A helical binder at this site faced a surface of mixed chemistry, with aromatic and aliphatic side chains lying among charged groups and glycine-rich loops. The problem was to cover the greasy parts without leaving polar groups stripped of both water and a partner. The target was a bacterial protein of the C_GCAxxG_C_C family, and the binder was a 65-residue minibinder.

Target sequence: MDTKCDIATKRFTEGFHCSQSVLEAFASDYGLDPVLARKIANPLAGGSGLGGECGAVTGALMVLGLHYGMAEPDDSEAFQNTFEKVGRFVEEFKARHGKLNCHELIGLNVFSEEGLKEFMEKDVKLTQCLRYVEDAVGIVEGIISRNPKPAK

Starting binder: NKEEEKKKLIEEMFKVSREIARKLKSEEAKRDFKILLFHKFSVAKTNLKAGRKALEELRRILRAQ

Co-folded model of the target and the binder:
């Protein structure tokens, strides 16, 4: 049986982006169709096409939403619990990598010719971005395993 | 071997991409193309079959210019 990390890294190396790979790895646990998961996560690739927040991070935040998220407007407890877990994810990710934004993490602008050439030449996808995917999956798995949802 | 084939594919993709970029006129088209390039190169890095398709698509784009 493949781990969540194995699933995410396989999708990432098949050509899907970081956000798609992280979200899809958890999708079946929540009854989310994997095709739908990939479509929902696609616009978060490349830091939403702006070099902003890393897709591994945003993908993991969507997993926290699947597990803890507020589904009713008056469920303030779910809202508060969700954002406590978001804070923990962010702290753990930053402790390992220092930054949250795609272009800050890799030190490159992949939407420039020069940055894209360096991205390819230094194998940044497999030497850095793959690590962010692996760590995002591991951090969110650890949060969920240590913090089961309260019984009603 | 697959590594050398991938290297040649990526080199050709950059060549075709530069030709396309020279012909784009609006900032919006340039921006959209750069995002498309990131995707196609990322795919080609790890998936040779999909990378070959990406090159064919780039060539089709160039011919339409």
């Amino acid at each position: 049986m493949d781990t969540k990390c194995d699933i995410a890294t396989k999708r990432f190396t098949e050509g899907f982006h970081c956000s798609q790979s992280v979200l899809e790895a958890f999708a079946s646990d929540y009854g989310l169709d994997p095709v739908l998961a990939r479509k929902i996560a696609n616009p978060l690739a490349g830091g939403s096409g702006l070099g902003g927040e890393c897709g591994a991070v945003t993908g993991a935040l969507m997993v926290l939403g699947l597990h803890y998220g507020m589904a009713e407007p008056d469920d303030s407890e779910a809202f508060q619990n969700t954002f406590e877990k978001v804070g923990r994810f962010v702290e753990e990710f930053k402790a390992r990598h220092g930054k949250l934004n795609c272009h800050e993490l890799i030190g490159l602008n992949v939407f420039s010719e020069e940055g894209l050439k360096e991205f390819m030449e230094k194998d940044v996808k497999l030497t850095q971005c793959l690590r962010y995917v692996e760590d995002a999956v591991g951090i969110v798995e650890g949060i969920i395993s240590r913090n089961p949802k309260p019984a009603k | 071997n697959k590594e050398e084939e991938k290297k040649k594919l990526i080199e050709e993709m950059f060549k075709v991409s530069r030709e396309i970029a020279r012909k784009l006129k609006s900032e919006e088209a340039k921006r959209d193309f750069k995002i498309l390039l990131f995707h196609k190169f990322s795919v080609a890095k790890t998936n040779l079959k999909a990378g070959r398709k990406a090159l064919e698509e780039l060539r089709r784009i160039l011919r339409a210019q």

Every structure and outcome here reflects a computer model's reading of the interface, and none was measured at the bench. The binder made most of its contacts through its second helix, with help from the first. Each mutant was built on, and compared with, the best design up to that point, called the parent.

The first mutant was F41->W, in the binder's second helix, where the phenylalanine had rested against the target's L116 and M120. Computed binding went down sharply. The model could not place the mutant with confidence, so no new contacts could be read. The larger indole may not have fitted against that target helix.

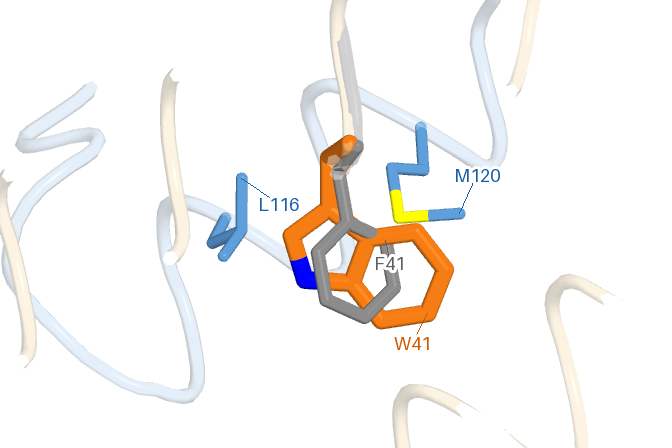
F41->W is shown with the target's L116 and M120, with the old side chain gray, the new one orange and target residues blue. The close-ups each come from a single predicted structure, whose polar contacts are dashed; the text follows the consensus of the predictions, so the two can differ.

F38->L replaced a ring, a turn earlier on the same helix, that lay against the target's H17, V110, F111 and F119. This mutant ranked worse. Leucine retained the hydrophobic partners but missed H17, and the binder also lost the hydrogen bonds from its S42 to target K125 and the salt bridge from its K45 to target D123. A smaller, branched side chain probably spanned this broad patch less well.

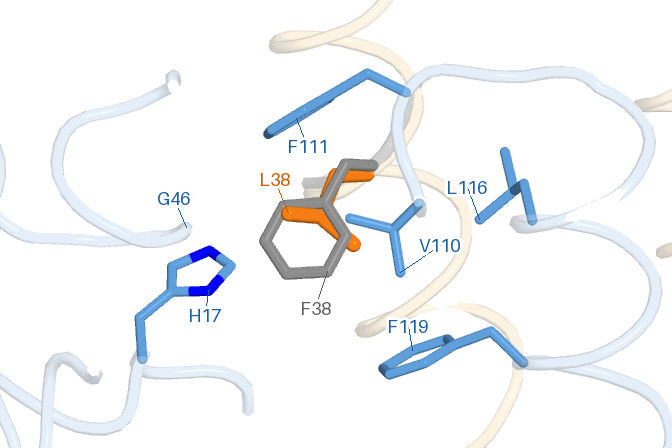
F38->L is shown among the target's H17, V110, F111 and F119.

F38->T/F41->M changed both phenylalanines, the one on the H17 and F111 patch and the one on the target's L116 and M120. The pair was predicted to weaken binding. M41 kept its predecessor's partners, whereas T38 hydrogen-bonded to the backbone of target V110 but let go of H17 and F119. Lost packing at position 38 was a plausible cause, though this mutant could not separate the substitutions.

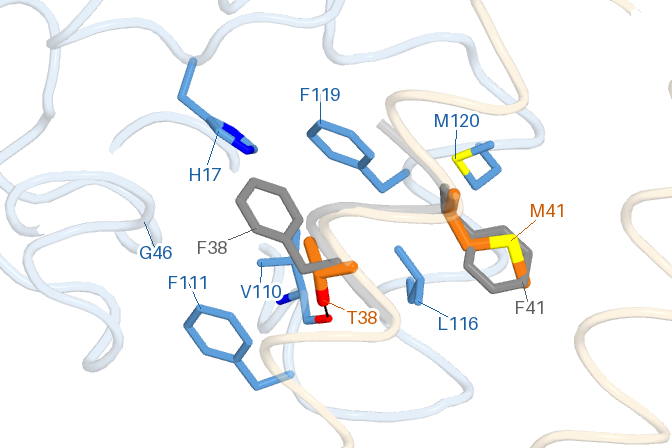
F38->T/F41->M is shown with the target's H17, V110, F111, L116, F119 and M120.

Next came R18->N/V43->T. In the binder's first helix, R18 had formed a salt bridge with target E113 while sitting near the like charge of target K117; in the second helix, V43 had touched target G15. The mutant ranked better and became the parent. N18 only grazed E113, while T43 stayed on G15 and added a hydrogen bond to its backbone. Relief of charge repulsion, the new bond or both could have been responsible.

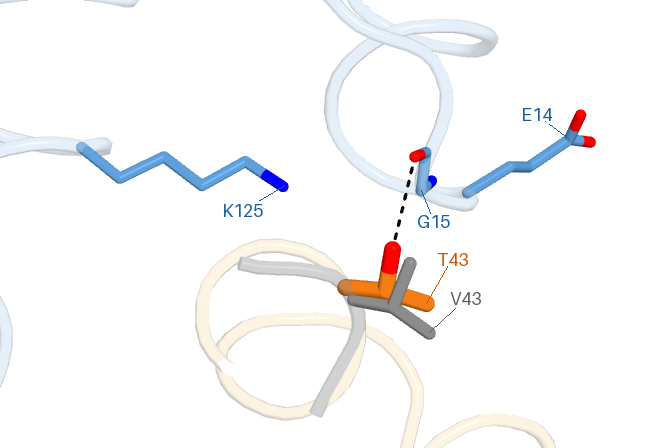
V43->T is shown beside the target's E14, G15 and K125.

F38->T was then tried alone, again removing the ring from the target's H17, V110, F111 and F119. The result was expected to be a much weaker binder. Threonine bonded to the V110 backbone as before and touched only V110 and F111. That hydrogen bond apparently fell far short of replacing the surface a phenyl ring had buried.

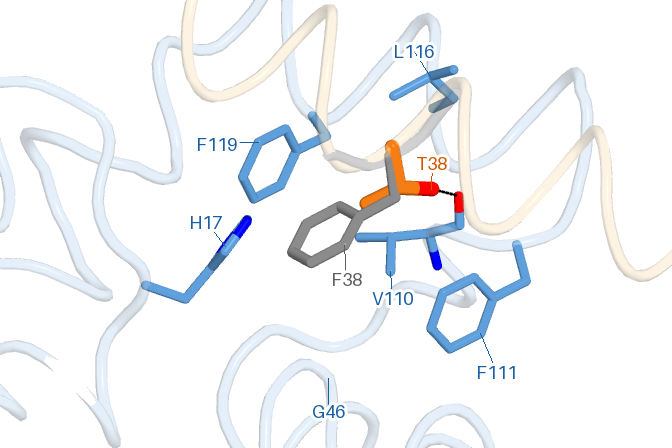
F38->T is shown with the target's H17, V110, F111 and F119.

K45->R altered a second-helix lysine that packed against the target's M120 and D123, hydrogen-bonded to the M120 backbone and formed a salt bridge with D123. Computed binding held about level, and the parent was kept. Arginine preserved the salt bridge but left M120, which suggested that the lysine's particular contacts there were replaceable.

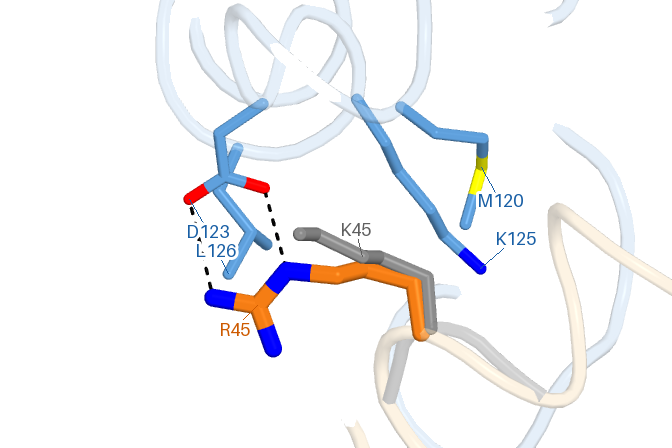
K45->R is shown near the target's M120, D123, K125 and L126.

K34->R made the same exchange earlier in the helix, where the lysine leaned on target F111. This mutant ranked about the same as the parent. Arginine also leaned on F111, although the binder's I35 lost a contact with target G49. Both side chains have a stretch of methylene groups, which probably served equally well against the ring.

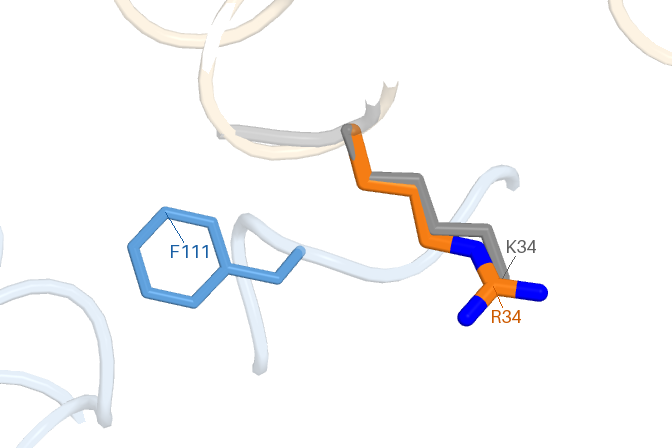
K34->R is shown next to the target's F111.

K45->L put a hydrocarbon in place of the lysine that engaged the target's M120 and D123. The mutant was predicted to bind more weakly. Leucine packed against target F119 and M120, with neither the salt bridge nor the backbone hydrogen bond. It may have brought awkward branched bulk to a partly polar spot, but the contacts could not distinguish that cost from the loss of the polar bonds.

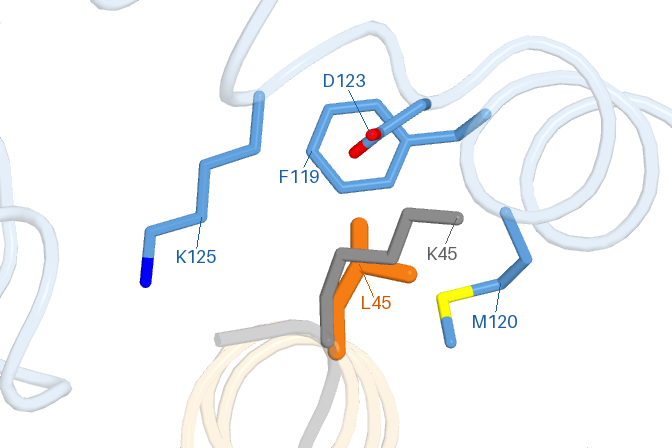
K45->L is shown with the target's F119, M120, D123 and K125.

With F38->M, a flexible side chain replaced the ring lying on the target's H17, V110, F111 and F119. Computed binding went down. Methionine reached all of these except F119, and the binder's loop residue N47 lost its packing on target E14. Leucine, threonine and methionine had each covered only part of the patch, which pointed to a preference for a broad, flat ring.

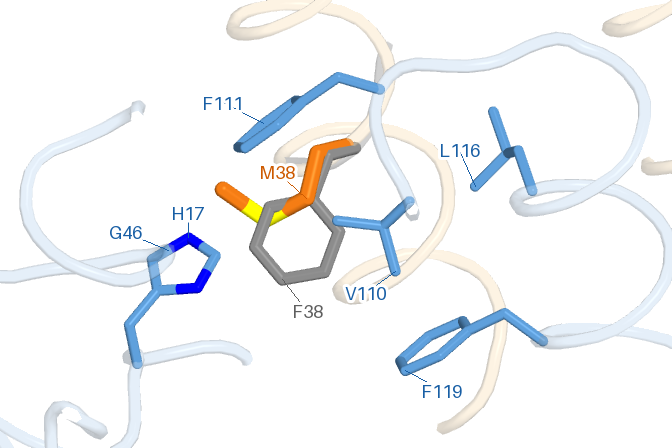
F38->M is shown among the target's H17, V110, F111 and F119.

S42->W changed a small second-helix residue whose contacts had been hydrogen bonds to target K125. The substitution was predicted to strengthen binding, and this mutant became the parent. Tryptophan packed against the target's F12, G15, H17, C18, F119, K125 and C129. It also hydrogen-bonded to the backbone of G15 and F16, and its own backbone stayed bonded to K125. The indole seemed to fill a pocket that serine had left empty, outweighing the loss of the binder's T43 bond to G15 and its I35 contact with G49.

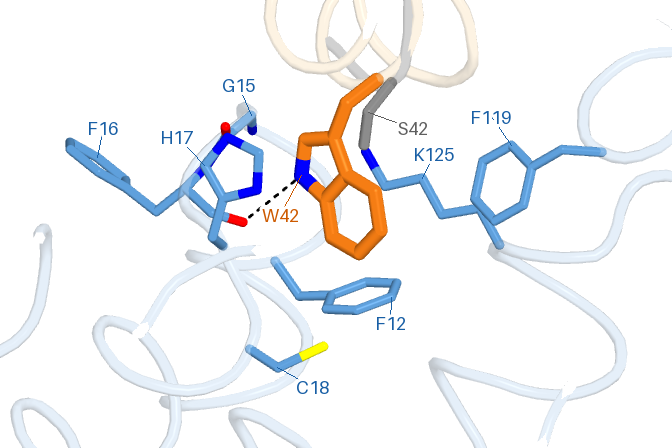
S42->W is shown with the target's F12, G15, F16, H17, C18, F119 and K125.

I35->Y enlarged a binder residue that had rested on target F111. Predicted binding was essentially unchanged, so the isoleucine stayed. Tyrosine kept F111, reached target G49 and hydrogen-bonded to its backbone, while the binder's F38 traded target F119 for G46. The position evidently had room for a ring, but an extra hydrogen bond may have been worth little where water could compete for it.

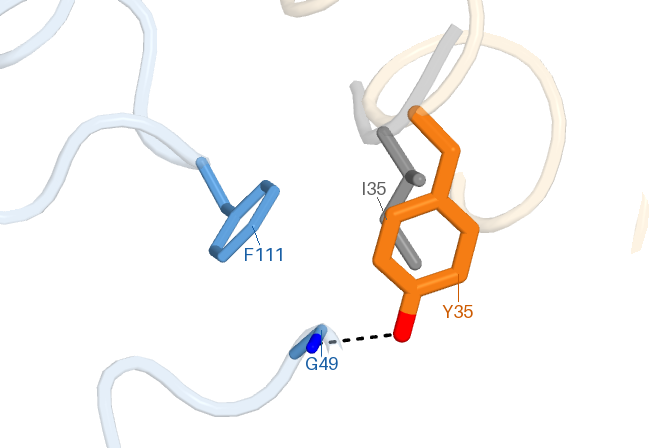
I35->Y is shown beside the target's G49 and F111.

L37->F/F38->L swapped neighboring binder residues. L37 had only brushed target L116, while F38 covered the target's H17, V110, F111 and F119. The mutant ranked far worse, and its predicted placement was too uncertain to interpret. F38->L had already been unfavorable in an earlier parent, and a ring at position 37 did not rescue it; that ring's own effect remained unknown.

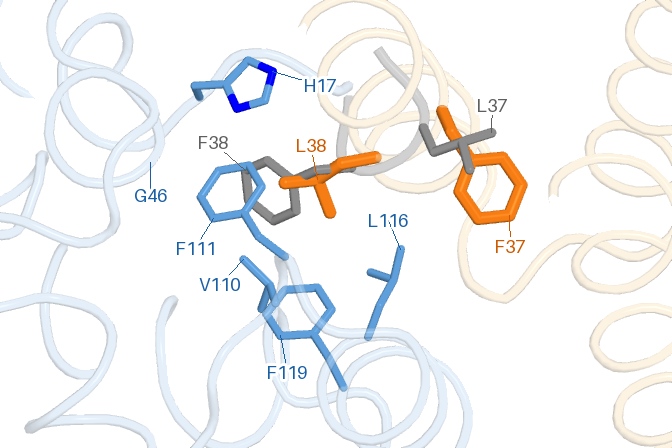
L37->F/F38->L is shown with the target's H17, V110, F111, L116 and F119.

D32->K reversed the charge of a second-helix residue that had no consistent contact with the target. Computed binding barely moved, and the parent was retained. The lysine found no lasting partner either, so the charge was probably too far from the target to matter.

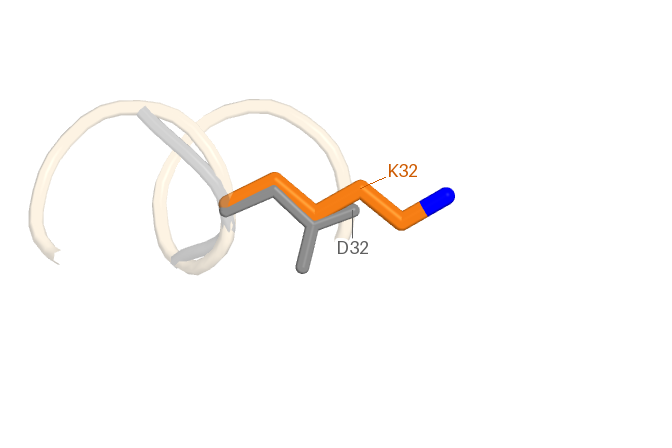
D32->K is shown alone, with no target residue close enough to draw.

K34->Q/F41->L changed the binder's lysine on target F111 and its phenylalanine on target L116 and M120. The mutant ranked alongside the parent and was not carried forward. Both new side chains kept the old partners, the binder's L37 and F38 picked up packing on L116, and its T43 left target G15. Neither the charge at 34 nor the ring at 41 appeared essential, although opposing effects could have cancelled.

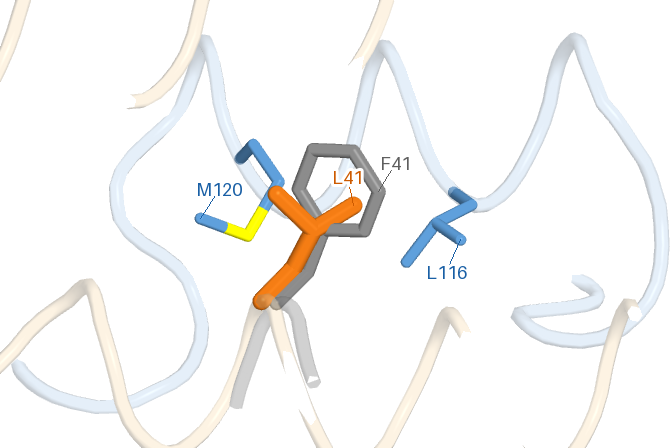
F41->L is shown against the target's L116 and M120.

K45->A cut back the lysine, which in this parent touched the target's M120, D123 and K125, with its bond to the M120 backbone and its salt bridge to D123 intact. Computed binding went up, and the mutant became the parent. Alanine packed on M120 and K125 without either polar bond. Elsewhere, the binder's N18 gained a hydrogen bond to target E113, its F38 shifted from F119 to G46, and its W42 lost the bond to G15.

The salt bridge was thus dispensable in this setting. A small, helix-favoring residue may have sat more comfortably than leucine's branch, while also removing a positive charge near target K125. Leucine had been tried before W42 was present, however, so the comparison was imperfect.

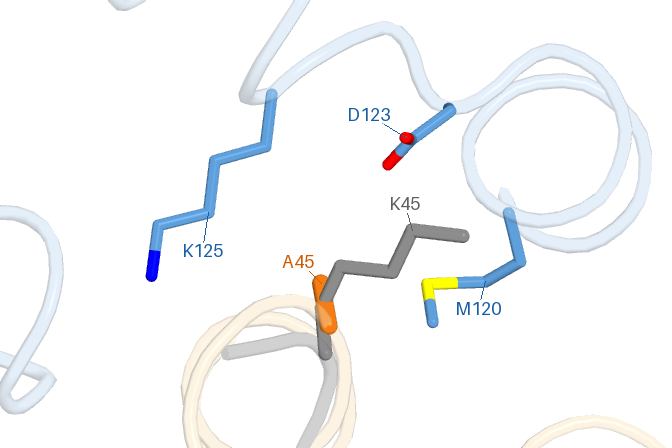
K45->A is shown near the target's M120, D123 and K125.

A50->L/A54->S changed alanines in the binder's third helix, neither of which regularly touched the target. The pair was predicted to weaken binding greatly. L50 just reached target T13, and S54 made no stable contact. The interface shifted elsewhere: the binder's F14 left M120, A45 left K125, and T46 lost its bond to the T13 backbone, despite new packing on the target's E113, L116 and E121. Altered packing among the binder's own helices might have been the cause, but neither substitution was tried alone.

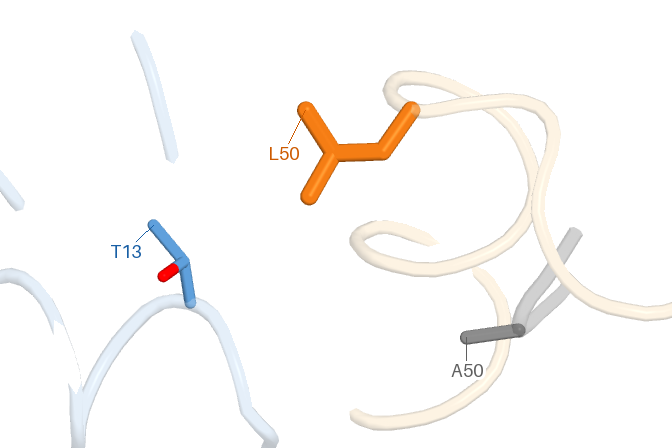
A50->L is shown near the target's T13, with the old binder laid onto the new pose.

I35->E placed an acid where the binder's isoleucine met target F111. This mutant was expected to be a weaker binder. Glutamate made no sustained contact, and the binder's H39 stopped packing on target H17. Isoleucine and tyrosine had both offered F111 a nonpolar surface, whereas the carboxylate probably preferred water.

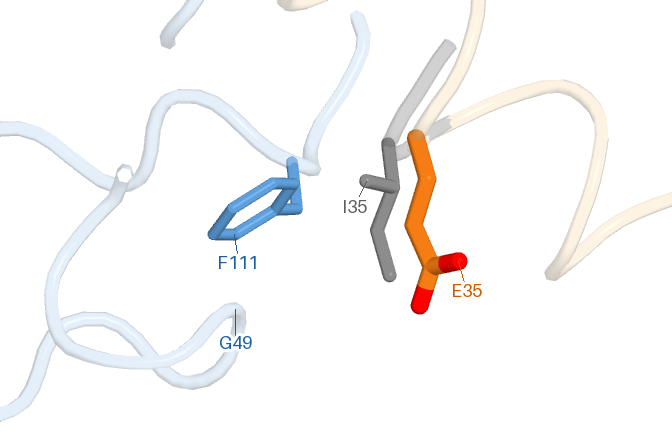
I35->E is shown with the target's G49 and F111.

K34->D introduced an acid one position earlier, replacing the lysine on target F111. It ranked worse. Aspartate still touched F111 and the binder's W42 regained its bond to target G15, but H39 again lost its packing on H17. Unlike lysine, arginine or glutamine, aspartate holds a negative charge close to the backbone, which likely suited both the aromatic partner and the binder's helix less well.

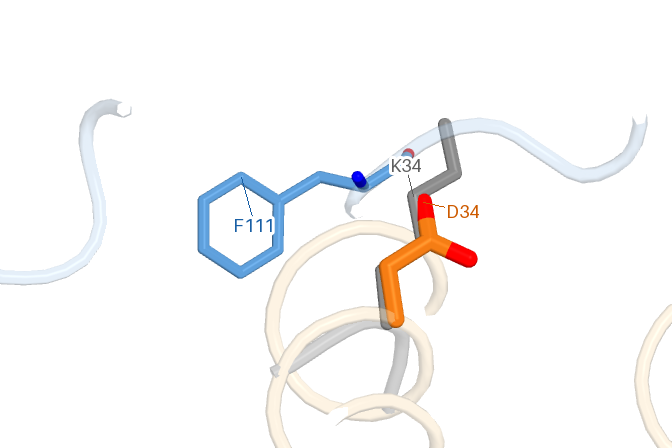
K34->D is shown next to the target's F111.

The best design overall carried R18->N/S42->W/V43->T/K45->A. It ranked far better than the starting binder, and its interface was predicted with confidence.

Final binder: NKEEEKKKLIEEMFKVSNEIARKLKSEEAKRDFKILLFHKFWTAATNLKAGRKALEELRRILRAQ

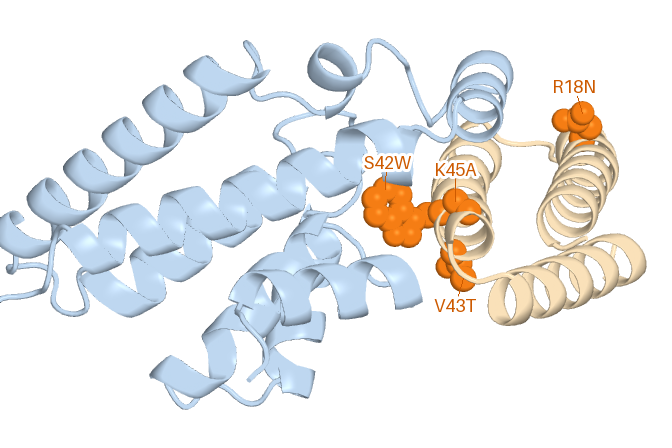
The whole final complex is shown with the target pale blue, the binder pale orange and the side chains that differ from the start as orange spheres.

The predictions favored an interface built around two aromatic binder residues: tryptophan at 42, in the pocket lined by the target's F12, H17, C18, F119 and C129, and phenylalanine at 38, across the target's H17, V110 and F111. Position 41 suited a hydrophobic side chain no larger than phenylalanine against target L116 and M120, a surface also covered by the binder's F14, with I10 on M120. Target F111 was best met by isoleucine or tyrosine at 35 and a long side chain at 34. With W42 in place, alanine was preferred to lysine at 45, and N18 and T43 were favored as a pair. The binder's H39, T46 and N47 supplied hydrogen bonds to the target's H17, T13, K125 and E14, but were never varied.

The predictions argued against smaller or nonaromatic residues at 38, tryptophan at 41, leucine at 45, acids at 34 or 35, and the combined change of the third-helix alanines. Overall, they rewarded a well-filled pocket more consistently than an added hydrogen bond or a preserved salt bridge.